# Tuning a nanobody against a DUF2573 protein

The starting design is a nanobody (VHH) of 119 residues, with no well-defined position on its target, a DUF2573 domain-containing protein from Bacillaceae. All structures and outcomes here are computed, and real binding may differ.

Target: MANEFEEKFDALLKKYTELLLGDWSEEKQAKVEKWVMYTYISKSMPALTKHWNDTYPQAKEEVINLIREIKTLNDQHREAMANKKKQ

Starting nanobody: QVQLVESGGGLVQPGGSLRLSCAASGSIFFIDAMGWYRQAPGEQRESVASMEDLRGPKYADSVKGRFTISRDNAKNTVALQMNSLKPEDTAVYYCHADVITDDGYEEYWGQGTQVTVSS

Predicted structure:
């Protein structure tokens, strides 16, 4: 049974995803979470990330692709918001 | 293997405007942050403005309201619009980027572009 804290924390992550991308899905939220964690680990422990990238090159490519997807969706959302202001 | 190239510096009178541009090229998977630092003769290099990906811009107090940073993630570029320029803004302006490459998280600097504000 999920507790009240877990539900509230998930609400934070859902809202963060919605604000970043303009909409939400479980898949999009999971990608945003991986992006955040991978980027944080890369900044704080770069040798770990380099070793992981070298050890699992297919997994590295999957992470880089999901990051590019998130950046593209964010750019599209920001552009859409800017166009609405012109109305 | 990543290069940052600045452009747009020059000489301008007080109260004038300049627009700096910086383009990142090379083996880039993801830019985490791009921004601008400046260094006047005899001084330490200081942060002017930065844009972290997915986060908003940050500015030094001395340039707030006068400078605006913007980015184009598709072209890996960042620009700095500098309005109401003052003699104390005279410095070499350096582009800076935090980048994810095959080797992980790395930072890069441009060669710098001179901005001179003088009568």
């Amino acid at each position: 049974m999920a507790n009240e804290f877990e539900e509230k924390f998930d609400a934070l992550l859902k809202k963060y995803t919605e604000l970043l991308l303009g909409d939400w899905s479980e898949e999009k939220q999971a990608k945003v979470e991986k992006w955040v964690m991978y980027t944080y680990i890369s900044k704080s422990m770069p040798a770990l990330t380099k070793h992981w990238n070298d050890t699992y090159p297919q997994a590295k490519e999957e992470v880089i692709n999901l990051i590019r997807e998130i950046k593209t969706l964010n750019d599209q959302h920001r552009e859409a918001m800017a166009n609405k202001k012109k109305q | 293997q990543v290069q940052l190239v600045e452009s747009g510096g020059g000489l301008v009178q007080p109260g004038g405007s300049l627009r700096l541009s910086c383009a990142a090229s090379g083996s880039i998977f993801f830019i985490d942050a791009m921004g601008w630092y400046r260094q006047a003769p005899g001084e330490q290099r200081e942060s002017v403005a930065s844009m972290e990906d997915l986060r908003g811009p940050k500015y030094a107090d001395s340039v707030k309201g006068r400078f605006t940073i913007s980015r184009d993630n598709a072209k890996n570029t960042v620009a700095l619009q500098m309005n109401s320029l003052k003699p104390e803004d005279t410095a070499v302006y350096y582009c800076h980027a935090d980048v994810i490459t095959d080797d992980g998280y790395e930072e890069y600097w441009g060669q710098g572009t001179q901005v001179t504000v003088s009568s």

Numbering is sequential along each chain rather than by an antibody scheme. Every mutation is in the nanobody.

## Mutant 1

What does I to H at position 100, in CDR3, do?

Predicted binding is about the same. Neither the hydrophobic side chain nor the more polar ring gives a reliable placement, and the starting design stays.

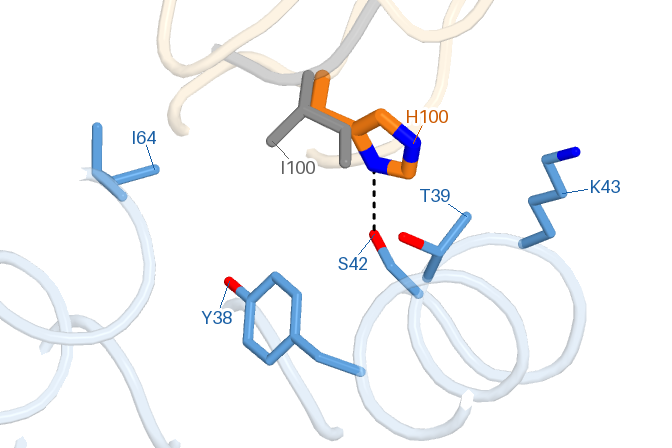
I to H at position 100 near target Y38, S42 and K43, with the old side chain gray, the new one orange and target residues blue. Throughout, dashed lines are the polar contacts of just the one model drawn; the text counts only contacts that most of the models share.

## Mutant 2

What follows from F to E at position 30 and D to E at position 32 in CDR1, with Y to R at position 105 in CDR3?

Predicted binding is again essentially unchanged. Charged groups replace two aromatic rings and an acid lengthens, but the placement remains uncertain. Nothing is carried forward.

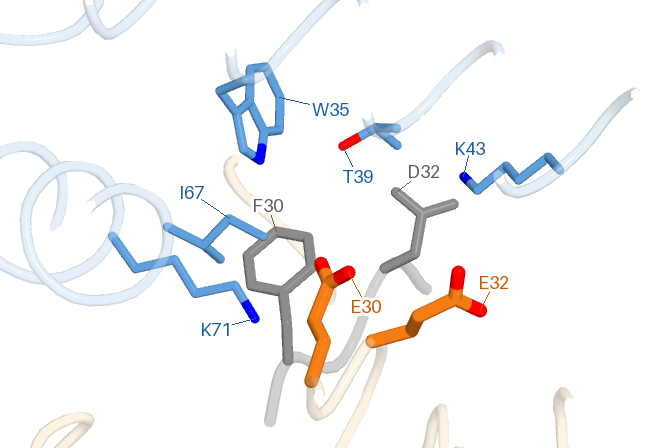
F to E at position 30 and D to E at position 32, with target W35, K43 and K71.

## Mutant 3

How does the nanobody fare with D to R at position 32, D to L at position 53 and D to F at position 102?

This set is predicted to impair binding and is dropped. It removes an acid from each CDR, but with no dependable pose before or after, contacts cannot explain the result.

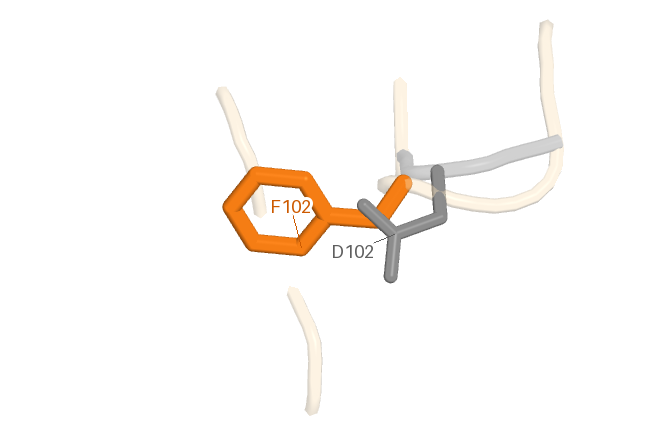
D to F at position 102, with the old nanobody laid onto the new pose and no target residue close enough to draw.

## Mutant 4

What happens with R to F at position 55, in CDR2?

The mutation is predicted to improve binding, making this the best design so far. The nanobody now takes a defined position, with the F55 backbone hydrogen bonding to target R78. That bond needs no aromatic ring, so the benefit may come from removing a positive charge near the target's arginine.

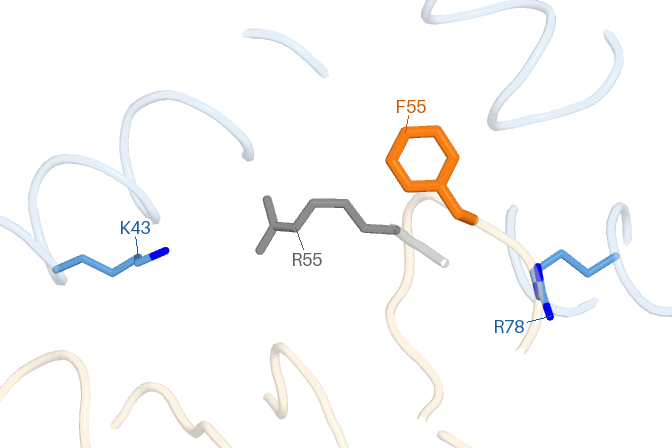
R to F at position 55, with target K43 and R78.

## Mutant 5

Within CDR1, what is the effect of I to R at position 28, F to Y at position 29 and I to V at position 31?

Together they are predicted to impair binding, so they are discarded. The backbone of nanobody I28 and F29 had hydrogen bonded to target R68, and that of I31 to target K71, while the F29 ring lay against target K60 and I64. The mutant has no settled pose. A new arginine may be unwelcome among these basic residues, though no single mutation can be blamed.

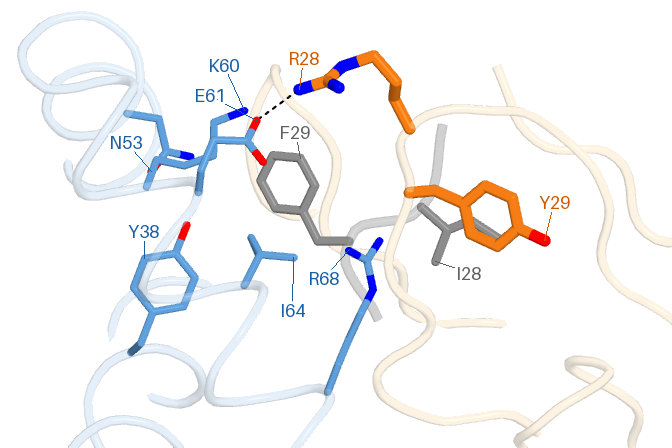
F to Y at position 29 and I to R at position 28, with target K60, I64 and R68.

## Mutant 6

What does L to F at position 54, in CDR2, bring?

It is predicted to impair binding and is not kept. The leucine rested against target Y16, L20 and W35. The phenylalanine leaves Y16 and reaches target N74, adding a backbone hydrogen bond there.

Nanobody D102 gains a salt bridge to target K60, but the backbone bonds from nanobody I28, F55 and N73 to target R68, R78 and D75 disappear. In this setting, fitting the larger ring seems to cost more than it returns.

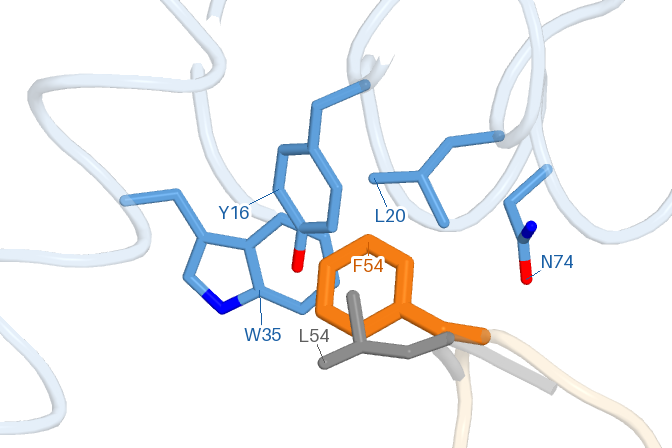
L to F at position 54, with target Y16, L20, W35 and N74.

## Mutant 7

How does Y to Q at position 105, in CDR3, turn out?

This mutation is predicted to improve binding and joins F55 in the best design so far. The tyrosine touched target S42 and K43, whereas the glutamine touches only K43, and nanobody D102 gains a hydrogen bond to target N53. A slimmer, flexible side chain may let the loop settle better.

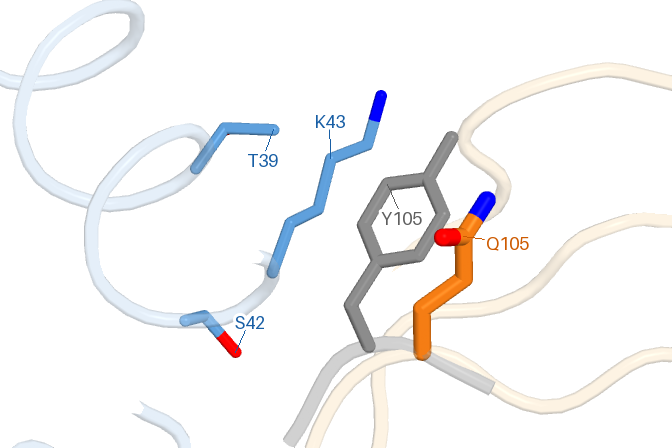
Y to Q at position 105, with target T39, S42 and K43.

## Mutant 8

What comes of combining F to D at position 29, L to F at position 54 and I to D at position 100?

The combination is predicted to improve binding, and all three are carried forward. Nanobody D29 keeps the I64 contact and backbone bond to R68 on the target, and forms a salt bridge with K60. F54 leaves target L20 to lie against W35, V36 and T39. Position 100 trades contact with target K43 for a hydrogen bond to S42.

Elsewhere, nanobody F30 meets target I64 and the D102 backbone bonds to target N53. There are costs too: nanobody D32 loses its salt bridge to target K43, and nanobody R71 loses a hydrogen bond to target N74 and sits near the like-charged target K71. The credit cannot be divided, but F54, unfavorable alone, is tolerated in this company.

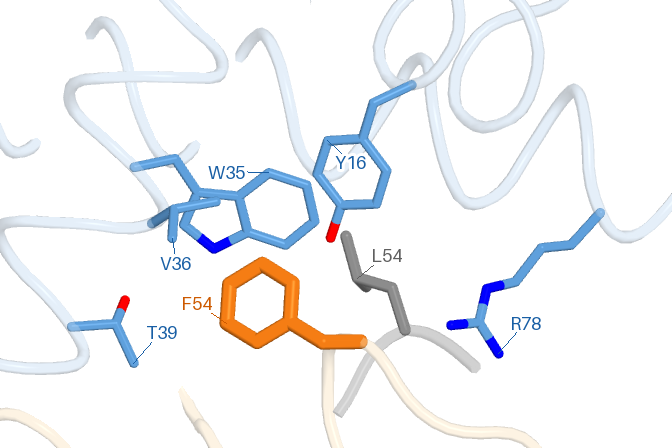
L to F at position 54, with the old nanobody laid onto the new pose, beside target W35, V36 and T39.

## Mutant 9

What is the effect of D to S at position 53, in CDR2?

It is predicted to impair binding severely and is set aside. Both side chains touch target W35, but the aspartate's salt bridge with target K71 becomes a hydrogen bond. Nanobody R71 regains its bond to target N74, yet in this pose that apparently cannot replace the charge pair.

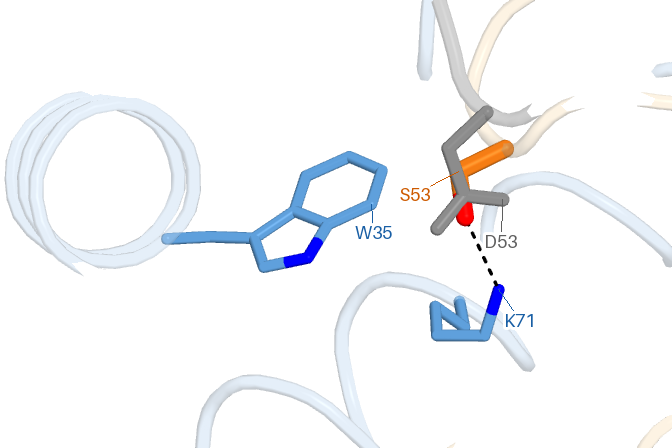
D to S at position 53, with target W35 and K71.

## Mutant 10

What happens with D to N at position 29, F to L at position 54 and D to L at position 102?

These mutations are predicted to impair binding greatly, and none is kept. The placement becomes uncertain. Both aspartates had formed salt bridges with target K60, and F54 had covered target W35, V36 and T39. Leaving K60 without its acidic partners is a plausible cause, though this mutant does not isolate it.

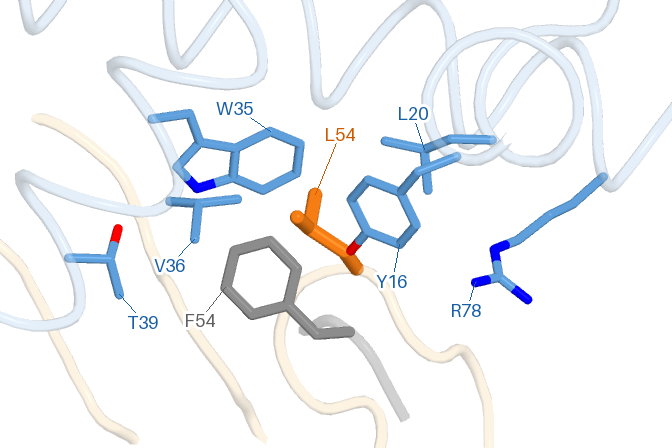
F to L at position 54, with target W35, V36 and T39.

## Mutant 11

What about T to N at position 101, in CDR3?

The swap is predicted to impair binding, so threonine stays. Either residue only grazes target N53, and the contacts do not explain the difference.

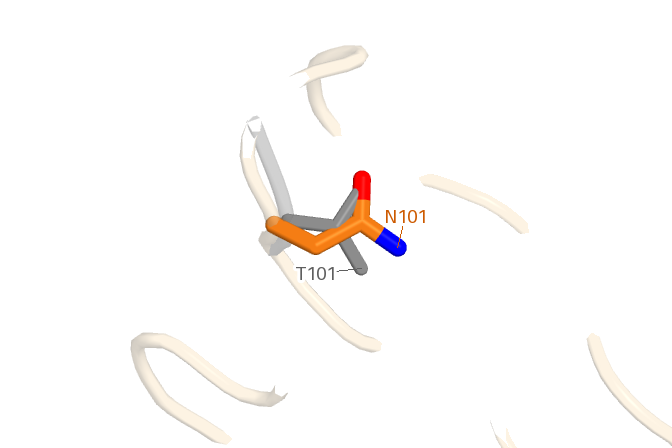
T to N at position 101, with no target residue close enough to draw.

## Mutant 12

How does D to L at position 100 affect the design?

On its own, it is predicted to impair binding sharply and is rejected. Leucine's side chain cannot make the aspartate's hydrogen bond to target S42, and the pose is no longer well defined. The current arrangement seems to rely on that polar contact.

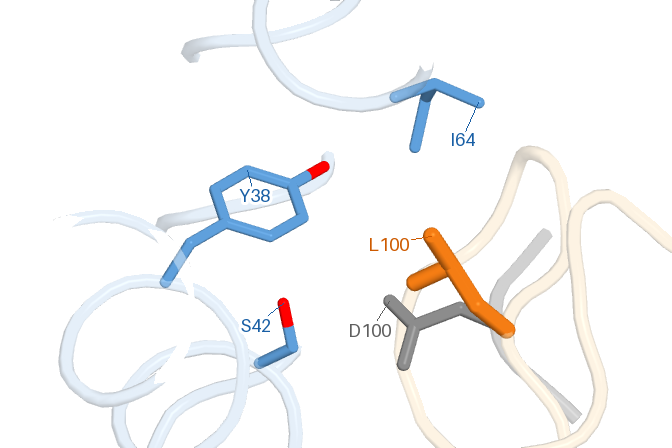
D to L at position 100, with target Y38, S42 and I64.

## Mutant 13

What results from D to Y at position 103, in CDR3?

The tyrosine is predicted to impair binding, and the aspartate remains. A salt bridge with target K50 gives way to simple contact with that lysine, which suggests that charge matters more here than bulk.

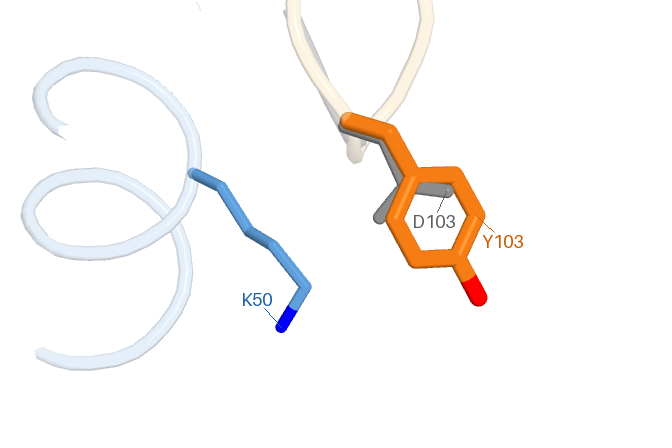
D to Y at position 103, with target K50.

## Mutant 14

What does D to F at position 102 do by itself?

It is predicted to impair binding heavily and goes no further. The aspartate had a salt bridge to target K60 and a backbone hydrogen bond to target N53. With phenylalanine, no clear pose remains. Every mutant with a hydrophobic residue here has fared worse, consistent with a need for the acid.

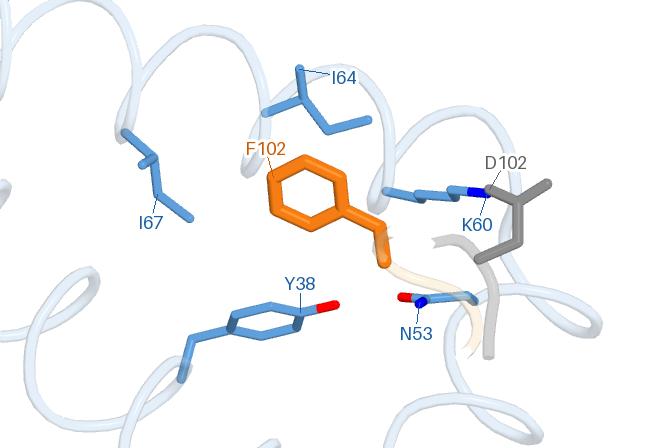
D to F at position 102, with target N53, K60 and I64.

## Mutant 15

What follows from D to F at position 29, D to L at position 100 and Q to E at position 105?

The trio is predicted to impair binding drastically and is abandoned. Nanobody D29 had paired with target K60, D100 had bonded to target S42, and Q105 had lain against S42 and K43, bonding to S42 through its backbone. The nanobody now lacks a reliable position. L100 alone had a similar effect, so little can be said about the other two.

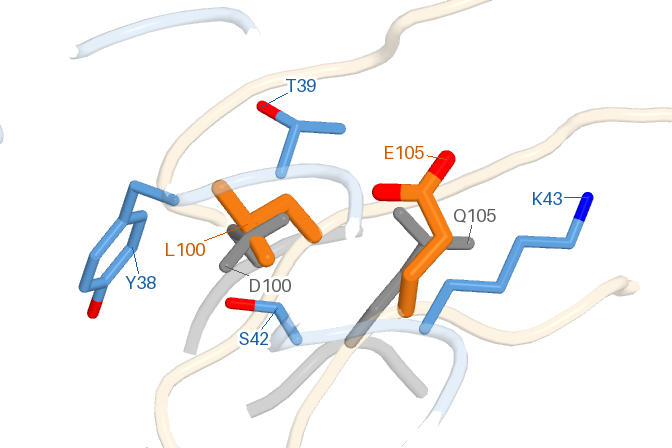
Q to E at position 105 and D to L at position 100, with target Y38, S42 and K43.

## Mutant 16

What is the result of D to S at position 53, D to L at position 100 and E to F at position 106?

This set is predicted to improve binding and becomes the best design so far. The pose shifts. Nanobody S53 gives up the W35 contact and K71 salt bridge on the target, instead resting against K71 and bonding to it through the backbone. L100 trades the bond to target S42 for contact with Y38. In CDR3, F106 lies against target P46, where the glutamate had no steady partner.

Nanobody F54 gains target I70, K71 and a backbone bond to N74. Meanwhile, nanobody I28 loses its bond to target R68, and F30 leaves target Y38 and I64.

S53 and L100 were each very unfavorable alone. The new ring on proline may support a pose that suits them, but F106 was never tried separately.

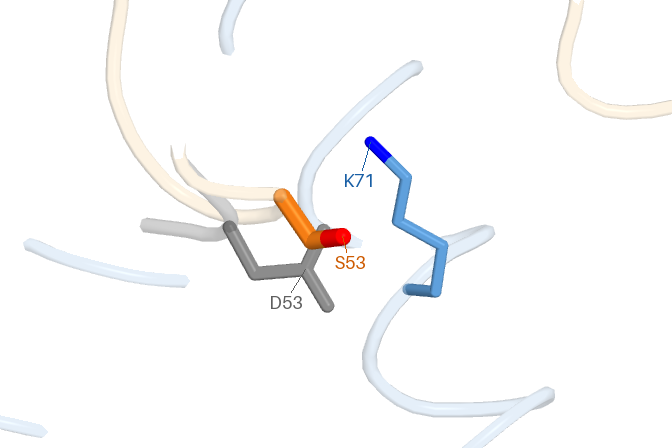
D to S at position 53, with the old nanobody laid onto the new pose, beside target K71.

## The resulting design

Mutant 16 is the best overall. It carries D29, S53, F54, F55, L100, Q105 and F106, has a confidently modelled interface, and is predicted to bind far better than the starting design.

Final nanobody: QVQLVESGGGLVQPGGSLRLSCAASGSIDFIDAMGWYRQAPGEQRESVASMESFFGPKYADSVKGRFTISRDNAKNTVALQMNSLKPEDTAVYYCHADVLTDDGQFEYWGQGTQVTVSS

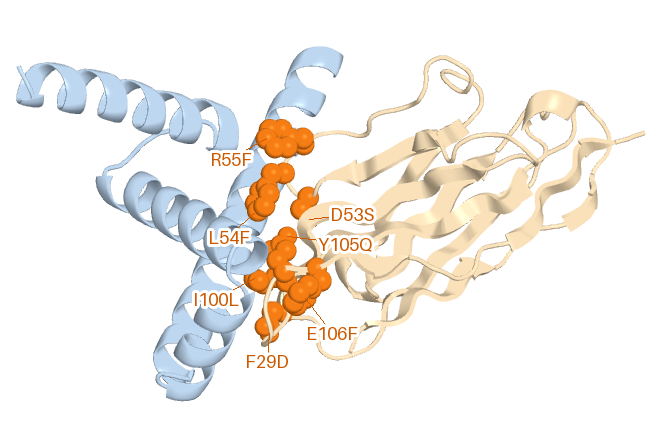
The final complex, with the target pale blue, the nanobody pale orange and side chains that differ from the start as orange spheres.

## What this target wants

The predictions favor acids facing the lysines on the target's helices. Nanobody D29 and D102 pair with K60, D103 with K50, and D98 and E107 with K43. Single mutations support the acids at positions 102 and 103 most directly, even though D102 ends up near target D54.

They also favor hydrophobic side chains between these charge pairs. Nanobody F30 meets target I67 and K71, F54 meets W35 and I70, F55 meets L20, L100 meets Y38, and F106 meets P46. At position 105, glutamine is preferred to tyrosine beside target S42 and K43. Backbone hydrogen bonds to target S42, N53, R68, K71 and N74 complete the interface.

The predictions argue against arginine at position 55, asparagine at 101, and aromatic replacements for the acids at 102 and 103. Positions 53, 54 and 100 depend on context: serine, phenylalanine and leucine there are each unfavorable as single mutations, and are best judged together with their accompanying changes and the pose they produce.